Student: The target is the mitochondrial ATP synthase gamma subunit of Arabidopsis thaliana: ISTQVVRNRMKSVKNIQKITKAMKMVAASKLRAVQGRAENSRGLWQPFTALLGDNPSIDVKKSVVVTLSSDKGLCGGINSTVVKVSRALYKLNAGPEKEVQFVIVGEKAKAIMFRDSKNDIVLSVTELNKNPLNYAQVSVLADDILKNVEFDALRIVYNKFHSVVAFLPTVSTVLSPEIIEKESEIGGKLGELDSYEIEGGETKGEILQNLAEFQFSCVMFNAVLENACSEMGARMSAMDSSSRNAGEMLDRLTLTYNRTRQASITTELIEIISGASALEAAK

The starting binder is this nanobody: EVQLVESGGGVVQPGRSLRLSCAASGFTFSDYWMHWVRQAPGKGLEWIGNIYYSGSTFYNPSLKSLVTISRDDSTNTLYLQMNSLRAEDTAIYYCARLPKYYSWSGTRLSFDYWGKGTLVTVSS

In silico complex, binder last:
């Protein structure tokens, strides 16, 4: 192997190292911008969810799986994981008188699921994260879903953020007002709402509808923020690993280059760089 | 070229029924939510209802007992059945499509194509 071939490989690897370092830093900056907000949003409507219920095992006729994914790749297993969980939910909830449909957020899950689930996709949104996320933006998305998709239970699939090296596939369930009311007749927690005085001209049904809509927007806001954090953390880890591997390869190529160059000066016998070149350099 | 063509309008007596059709071409009909919207003379647009490819329908609560929306994906046709017509139902009736796949920063979730409309006149 010639010194020119080694030098060309070193240039290519150095460019890869620079690009992956830059991508890591961009991901780190984006993670810092949203991490606190994601963590703070986890409890935004916890008492409300406890009141209205999120029963993940409830048996309903119409389930809608909201699959949250990224628009960009190079983020480890973030997107394949949510697709896998979404498909598992489909198998668990589909049946002779049960219907399961998908709402997909993000290009990556859309691309994967389009191949075999296109007829079950009722709504797909991309480029949500192109602008900084805020509650108003996510509440409009939640409204789009509520106004265009019929459901008994919504199951939101996302990656809950733990750290730059860990994310947790998570399913959050939001029930329709009809199902919530039915569960309260069985003696659920909704009975606590009946003890409150209803003011103004609103009926119990209207109040329940408004509460369920607000619950859904809050859960969606947290889920979108969590998945964005997990995406950025996974991208940081992938880029760090790629940059480190490029650095190690560059070090080995540099050592091989110097040995090849020195051998060319004193002898003509060493021109080969192989998978063992790093091992020879270690000698 | 995307086309939505309404038909079946005309003059009809009060109390009668009428079925409107919307023929769709130039796109994958099943990739869109289909809507009916009307505009009475001198009034704003009034949403009638929608239907998505699975057959599920949503209606304007004020009209729900008077209308039925259906679709035939084999012929790419949307239908509006109106019953017990009244003079106030005189309007231009439009079909419109709403994409189910959209980009947040590009084409927003809104009616992106409309038909030219068909006039329904309810008079004695």
């Amino acid at each position: 192997i010639s010194t020119q071939v080694v030098r060309n490989r070193m240039k290519s690897v150095k460019n890869i190292q620079k690009i992956t370092k830059a991508m890591k830093m961009v991901a780190a900056s984006k993670l810092r911008a949203v991490q606190g907000r994601a963590e703070n949003s986890r409890g935004l409507w916890q008492p409300f969810t406890a009141l209205l219920g999120d029963n993940p095992s409830i048996d309903v006729k119409k389930s809608v799986v909201v699959t949250l994914s990224s628009d960009k790749g190079l983020c480890g297993g973030i997107n394949s994981t949510v697709v896998k969980v979404s498909r598992a939910l489909y198998k668990l909830n589909a049946g002779p008188e049960k219907e399961v449909q998908f709402v997909i957020v993000g290009e990556k899950a859309k691309a994967i699921m389009f191949r075999d689930s296109k007829n079950d996709i009722v709504l797909s949104v991309t480029e949500l994260n192109k602008n900084p996320l805020n509650y108003a933006q996510v509440s409009v998305l939640a409204d789009d879903i509520l106004k265009n998709v019929e459901f008994d239970a919504l199951r939101i699939v996302y990656n809950k953020f733990h750290s730059v090296v860990a994310f947790l596939p998570t399913v959050s369930t939001v029930l329709s007002p009809e199902i919530i009311e039915k569960e309260s007749e069985i003696g659920g927690k909704l009975g606590e709402l009946d003890s409150y005085e209803i003011e103004g001209g609103e009926t119990k049904g209207e109040i329940l509808q408004n509460l369920a809509e607000f619950q859904f927007s809050c859960v969606m806001f947290n889920a979108v923020l969590e998945n964005a954090c997990s995406e950025m953390g996974a991208r940081m880890s992938a880029m760090d690993s790629s940059s480190r591997n490029a650095g190690e390869m560059l070090d080995r190529l540099t050592l091989t280059y110097n040995r090849t160059r020195q051998a060319s000066i004193t002898t003509e016998l060493i021109e080969i760089i192989s998978g063992a070149s790093a091992l020879e350099a270690a000698k | 070229e995307v086309q939505l063509v309404e038909s079946g309008g005309g003059v009809v007596q009060p109390g009668r029924s009428l079925r409107l059709s919307c023929a769709a071409s130039g796109f994958t009909f099943s990739d869109y939510w289909m809507h009916w919207v009307r505009q009475a003379p001198g009034k704003g647009l009034e949403w009638i209802g929608n239907i998505y490819y699975s057959g599920s329908t949503f209606y304007n609560p004020s009209l729900k007992s008077l209308v039925t929306i259906s679709r035939d994906d084999s012929t790419n046709t949307l239908y509006l059945q109106m019953n017990s017509l009244r003079a106030e139902d005189t309007a231009i009736y439009y079909c419109a499509r709403l994409p189910k796949y959209y980009s947040w920063s590009g084409t927003r979730l809104s009616f992106d194509y409309w038909g030219k409309g068909t006039l329904v006149t309810v008079s004695s």

How does it sit on the target?

Tutor: It has no reliably predicted position. All the structures and binding outcomes here are computed, not measured. Numbering runs sequentially along each chain, without an antibody scheme.

Student: Step 1 makes the binder edits W33->A in CDR1 and T107->Y in CDR3, with no trustworthy earlier contacts to go on. Would this variant improve our design?

Tutor: Yes, it is a predicted improvement and becomes the best design so far. A33 grazes target N148, and Y107 grazes target V140 and D144. Removing the bulky tryptophan may let the binder settle, but the edits are not separated.

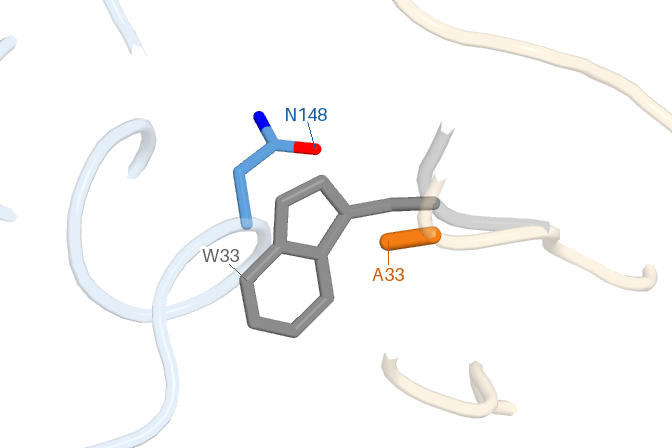
W33->A near target N148, with the old binder laid onto the new pose, the old side chain gray, the new orange and target residues blue. Each close-up shows one of several predicted models, with close polar atoms joined by dashes; the text goes by what most predictions agree on, which may be fewer bonds.

Student: Step 2 makes A33->G, Y107->T and L109->Y. Besides those light contacts, binder L109 rests against target D144 and hydrogen-bonds to it through backbone. How does affinity change?

Tutor: It probably falls sharply, so the edits are dropped. No dependable pose remains. Glycine may loosen CDR1, or tyrosine may crowd the interface, but no contacts are available to tell.

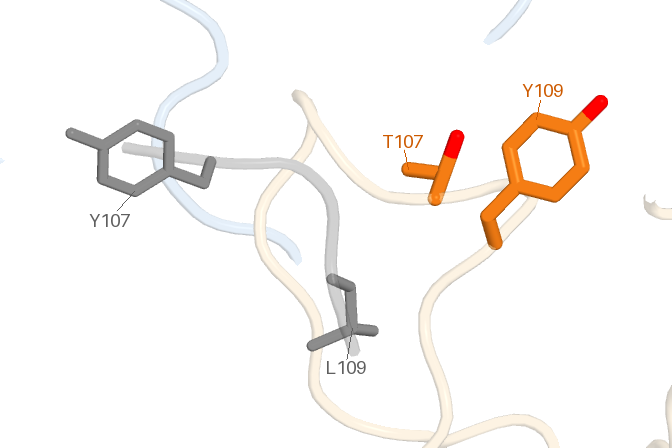
L109->Y and Y107->T, with the old binder laid onto the new pose.

Student: Step 3 makes N50->R, R97->K and Y107->T. In CDR2, N50 hydrogen-bonds to the backbone of target K147. In CDR3, R97 has no stable partner and Y107 brushes target V140 and D144. Does binding match, exceed or fall short of the best design so far?

Tutor: It is predicted to exceed it, and all three edits carry forward. R50 and binder L98 now lie against target K147, K97 stays uninvolved, and T107 keeps the same faint contacts. Better packing along lysine's hydrocarbon stem is a plausible reason.

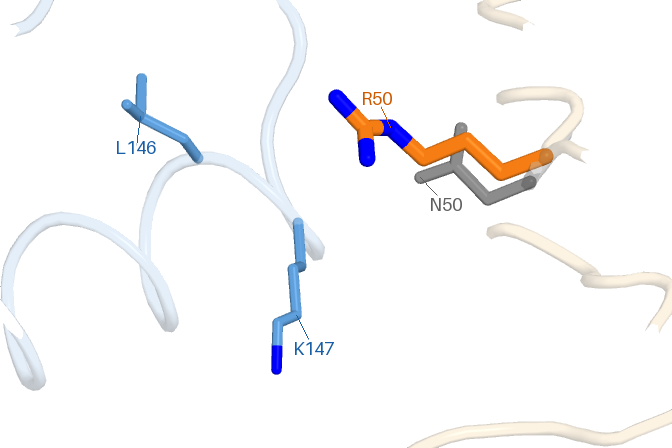
N50->R beside target L146 and K147.

Student: Step 4 makes R50->N, K97->R and T107->P. R50 leans on target K147, K97 has no lasting contact, and T107 skims target V140 and D144. Is this bad news for binding?

Tutor: Yes, very bad news in the prediction, and the edits are discarded. The pose becomes uncertain. Proline may distort CDR3, though the two reversions could also contribute.

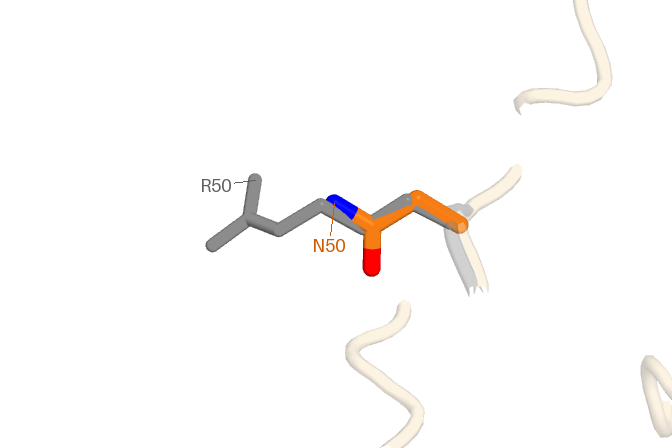
R50->N, with the old binder overlaid on the new pose.

Student: Step 5 combines R50->N and K97->R with P99->S. That CDR3 proline lightly touches target L123 and N148. What happens to binding?

Tutor: It probably deteriorates greatly, so the step 3 design stays. Again there is no reliable pose. Proline's ring may help shape the loop, but its loss is not tested alone.

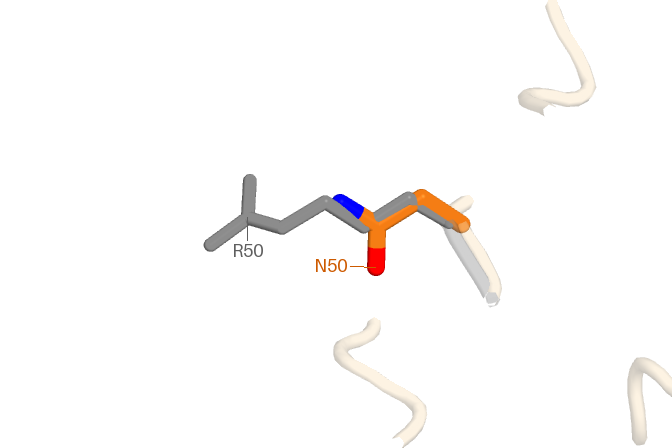
R50->N, with the old binder superimposed on the new pose.

Student: Step 6 makes R50->N, K97->R and P99->G, replacing the same three residues. How well does the binder bind afterward?

Tutor: Probably far less well, and nothing is kept. Its placement is again unresolved. Glycine, like serine, could make the loop too flexible, but the shared reversions remain an alternative explanation.

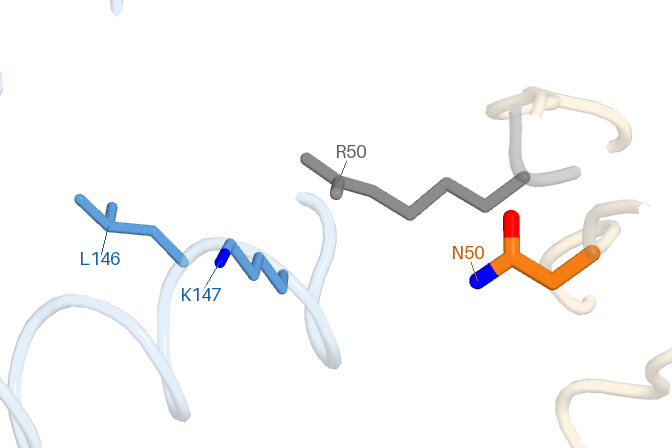
R50->N near target L146 and K147.

Student: Step 7 joins R50->N and K97->R to D31->R, at a CDR1 position with no steady partner. Would switching to this variant be an improvement?

Tutor: No, it is a large predicted setback and is dropped. N50 regains its bond to the target K147 backbone, and binder W47, Y52 and F58 gain contacts. R31 and R97 hold nothing, while packing is lost between binder L98 and target K147, and binder Y53 and target Q101. These trades don't explain so large a fall. Steps 4 through 7 share both reversions, suggesting that R50, K97 or both matter in this background.

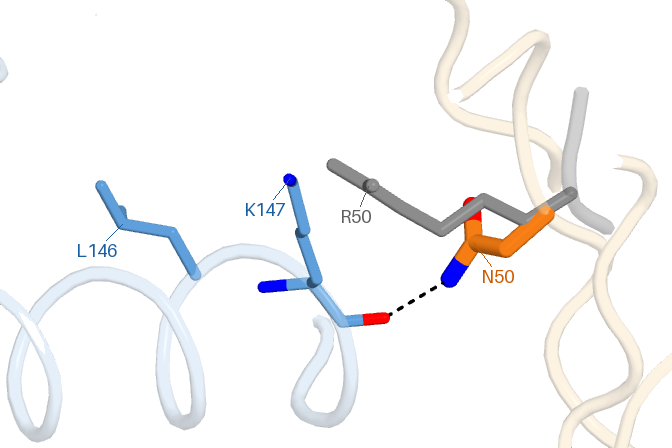
R50->N alongside target L146 and K147.

Student: Step 8 makes Y53->L, S54->K, F58->N and R108->K. In CDR2, Y53 and S54 hydrogen-bond to target Q101 and E150 respectively, and F58 rests on target Q209. In CDR3, R108 forms a salt bridge with target D143, near the like-charged K147. How does affinity change?

Tutor: It is probably unchanged, so the best design so far stands. L53 makes only glancing contacts, K54 meets target K62 and E99, and N58 disengages. K108 preserves the charge and salt bridge. Gains such as a bond from binder R50 to the target K147 backbone may offset the losses.

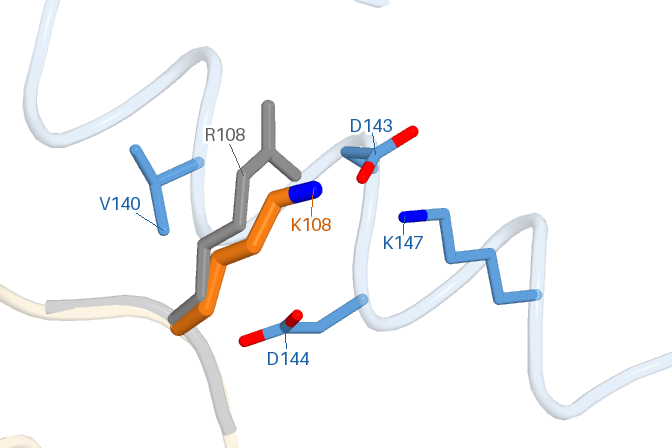
R108->K with target V140, D143, D144 and K147.

Student: Step 9 makes A33->S, R50->N, S56->R, L98->F and L109->E. A33 grazes target K147 and N148, L98 presses on both, and R50 on K147. S56 hydrogen-bonds to target E150, and L109 holds target D144. Does binding match, exceed or fall short?

Tutor: It is predicted to exceed the best design so far, and all five edits carry forward. F98 spreads across target L123, D144 and N148, while R56 forms a salt bridge with target E150. N50 bonds to the target K147 backbone, S33 brushes target N148, and E109 has no stable contact. Binder H35, W47 and F58 also gain contacts. The larger ring at 98 may fill the interface better, though no edit can take sole credit. Evidently R50 is dispensable here.

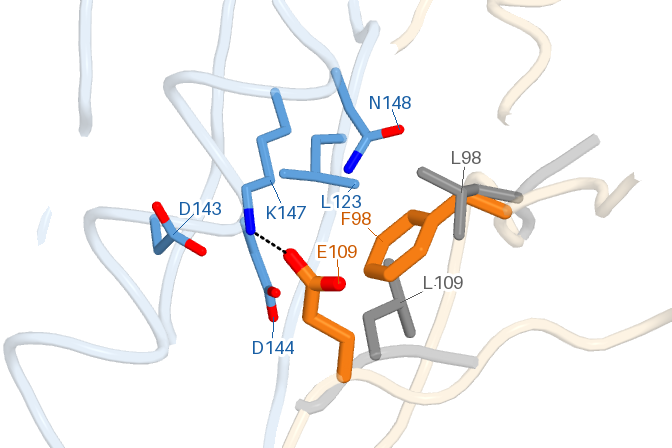
L98->F and L109->E with target L123, D143, D144, K147 and N148.

Student: Step 10 makes H35->Q and W104->S. H35 lies against target K147 and hydrogen-bonds to N148. W104, in CDR3, nestles among target V125, L128, Q137, V140 and L141, and pairs backbones with T126. Is this bad news for binding?

Tutor: Yes, the predicted loss is large, and both edits are rejected. No convincing pose survives. Serine cannot cover that mostly hydrophobic patch as tryptophan does, which is a likely cause, although losing H35 may also matter.

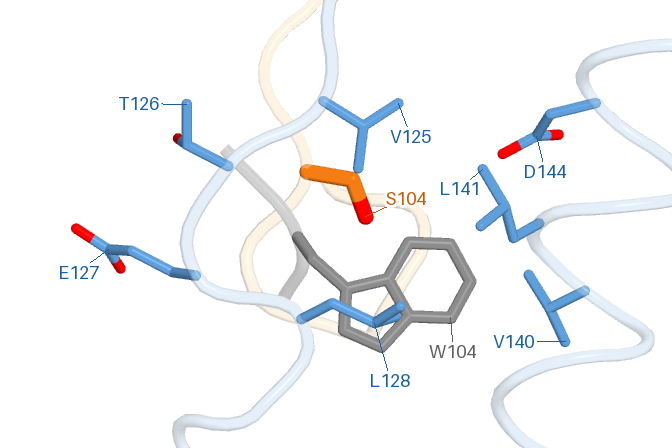
W104->S among target V125, T126, E127, L128, V140, L141 and D144.

Student: Step 11 makes S33->T, Y53->H and K97->R. S33 skims target N148, Y53 hydrogen-bonds to target K62 and Q101, and K97 has no regular partner. What happens to binding?

Tutor: It probably stays level, so the step 9 design remains. T33 fits against target N148 and bonds to its backbone. H53 and R97 hold nothing steadily, and some packing disappears elsewhere, so gains and losses may cancel.

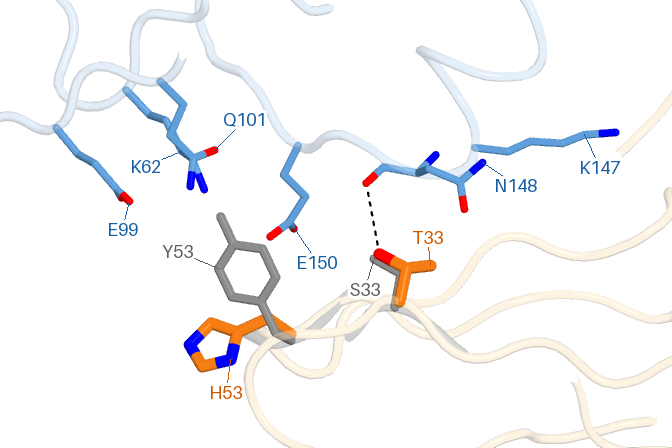
S33->T and Y53->H with target K62, E99, Q101, K147, N148 and E150.

Student: Step 12 makes S33->T and K97->R again, with R56->S replacing the arginine that bridges to target E150. How well does it bind now?

Tutor: Probably slightly better, making it the best design so far. T33 again packs and bonds at target N148, S56 hydrogen-bonds to target E150, and R97 stays uninvolved. Threonine's extra methyl may give a snugger fit, though it isn't isolated, and the salt bridge appears unnecessary.

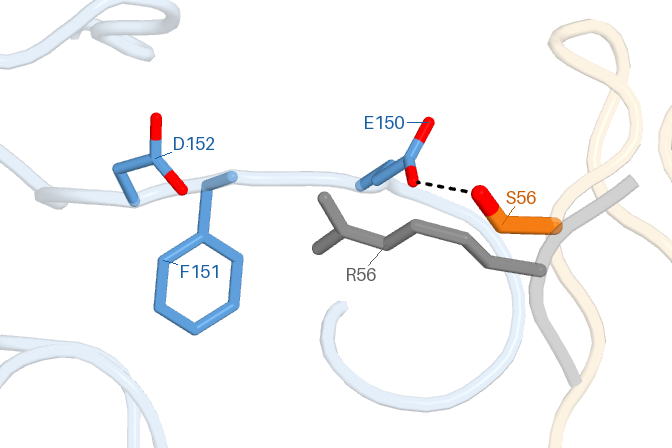
R56->S near target E150, F151 and D152.

Student: Step 13 makes T33->V and Y53->H. The old residues both pack and hydrogen-bond, T33 with target N148 and Y53 with target Q101. Would this swap improve the design?

Tutor: No, it is predicted to be a lateral change and isn't kept. V33 retains the packing without the bond, H53 just reaches target Q101, and binder S110 gains a bond to target D144. Valine resembles threonine in shape, so size may matter more than the hydroxyl.

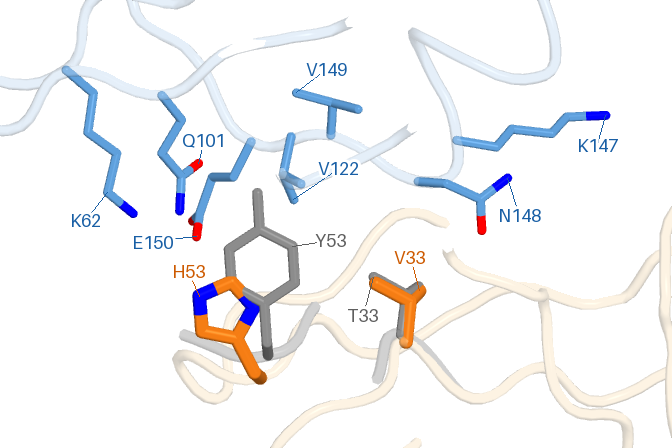
Y53->H and T33->V with target K62, Q101, V122, K147, N148, V149 and E150.

Student: Step 14 makes only Y113->V, at the end of CDR3, where tyrosine has no persistent target contact. How does affinity change?

Tutor: It is probably unchanged, and the step 12 design stays. Valine finds no partner either, which likely explains the tolerance. Binder S110 again bonds to target D144, without evident benefit.

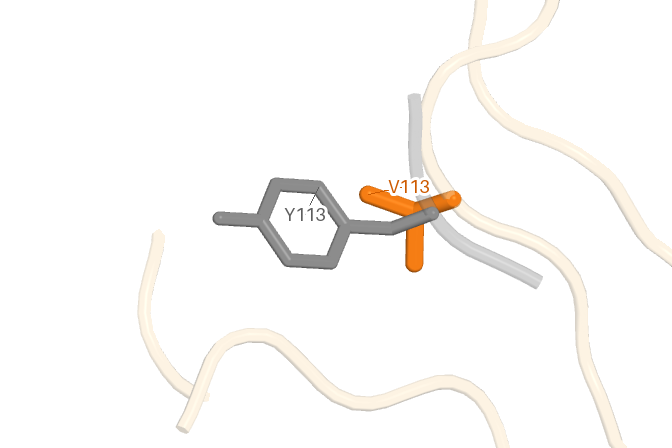
Y113->V in close-up.

Student: Step 15 makes S30->D and Y53->R. S30, in CDR1, has no steady contact, while Y53 holds target Q101. Does binding match, exceed or fall short?

Tutor: It is expected to match, and neither edit carries forward. D30 remains unengaged, and R53 brushes target Q101 and V122. The tyrosine's bond seems to contribute little.

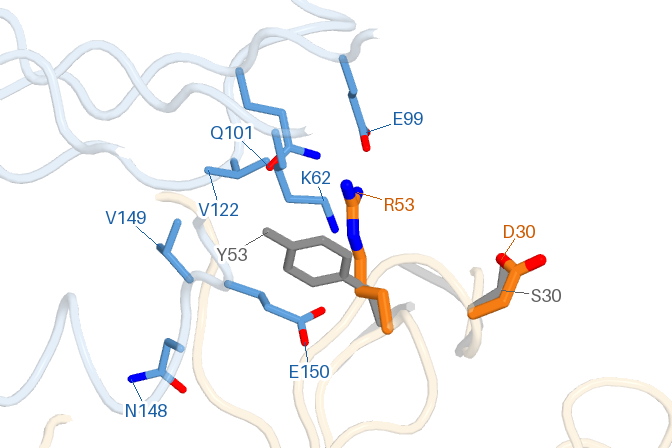
Y53->R and S30->D with target K62, E99, Q101, V122, N148, V149 and E150.

Student: Step 16 makes Y53->H, again opposite target Q101, and S110->P, where the CDR3 serine grazes target D144. Is that bad news for binding?

Tutor: No, it is predicted to be neither good nor bad, so the best design so far stands. H53 skims target K62, E99 and Q101, and P110 has no lasting contact. Binder S103 trades its bond with target T126 for one with E127, which binder S105 also engages. The loop seems able to adjust.

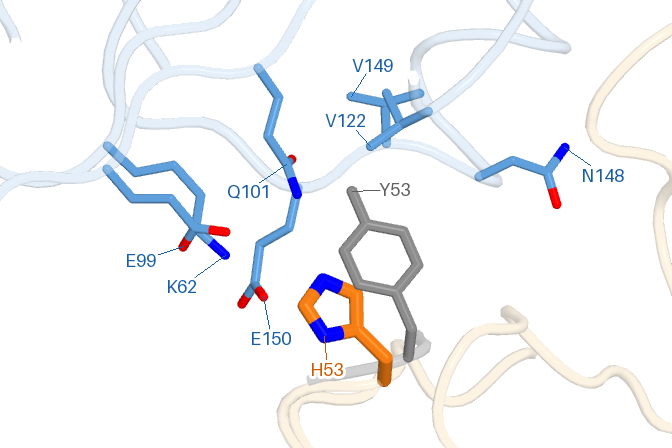
Y53->H with target K62, E99, Q101, V122, N148, V149 and E150.

Student: Step 17 makes T33->Q, E109->L and Y113->V. T33 packs and bonds at target N148, while the other two lack stable contacts. What happens to binding?

Tutor: It probably deteriorates sharply, and the edits are dropped. Q33 only grazes target N148, L109 recovers its hold on target D144, and V113 stays free. Binder D31 and Y52 gain contacts, but H35, W47 and N50 lose theirs with target K147 or N148. The longer glutamine may displace this face of the binder, or L109 may shift the pose. Y113->V was neutral alone, making it a less likely cause.

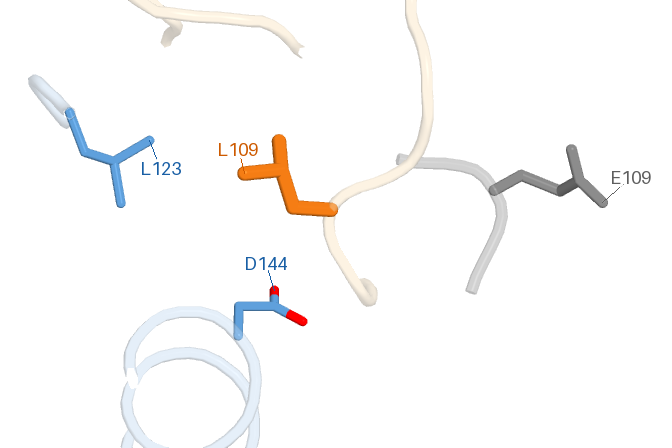
E109->L near target L123 and D144, with the old binder laid onto the new pose.

Student: Which design is best overall?

Tutor: The step 12 design is best: EVQLVESGGGVVQPGRSLRLSCAASGFTFSDYTMHWVRQAPGKGLEWIGNIYYSGSTFYNPSLKSLVTISRDDSTNTLYLQMNSLRAEDTAIYYCARFPKYYSWSGTRESFDYWGKGTLVTVSS

Its net edits are W33->T, L98->F and L109->E. It is predicted to bind far better than the start, with moderate confidence in the interface.

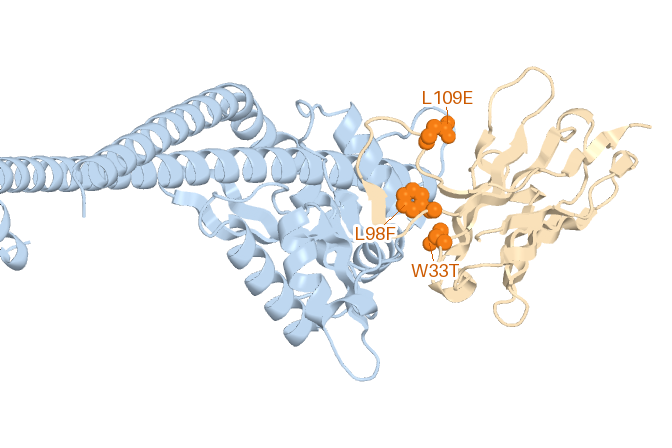
The final complex, with the target pale blue, the binder pale orange and side chains that differ from the start as orange spheres.

Student: What does this target want from a binder?

Tutor: The predictions favor two contact regions. In one, binder K100, Y102 and W104 pair backbones with the target strand at S124 and T126, while Y101 rests on target F114 and the large aromatic W104 covers the hydrophobic patch between strand and helix.

In the other, binder H35, W47, N50, Y52 and F58 surround the helix end at target K147 and N148 with rings and hydrogen bonds. The favored combination has a compact threonine or valine at binder position 33, phenylalanine at 98, and hydrogen-bond donors at 54 and 56 facing target E150. Binder positions 30, 53, 110 and 113 tolerate the replacements tried.

The predictions disfavor variants that put a long or bulky residue at 33, replace H35 and W104 together, or remove P99. Those edits all come with others, so each warning is an inference.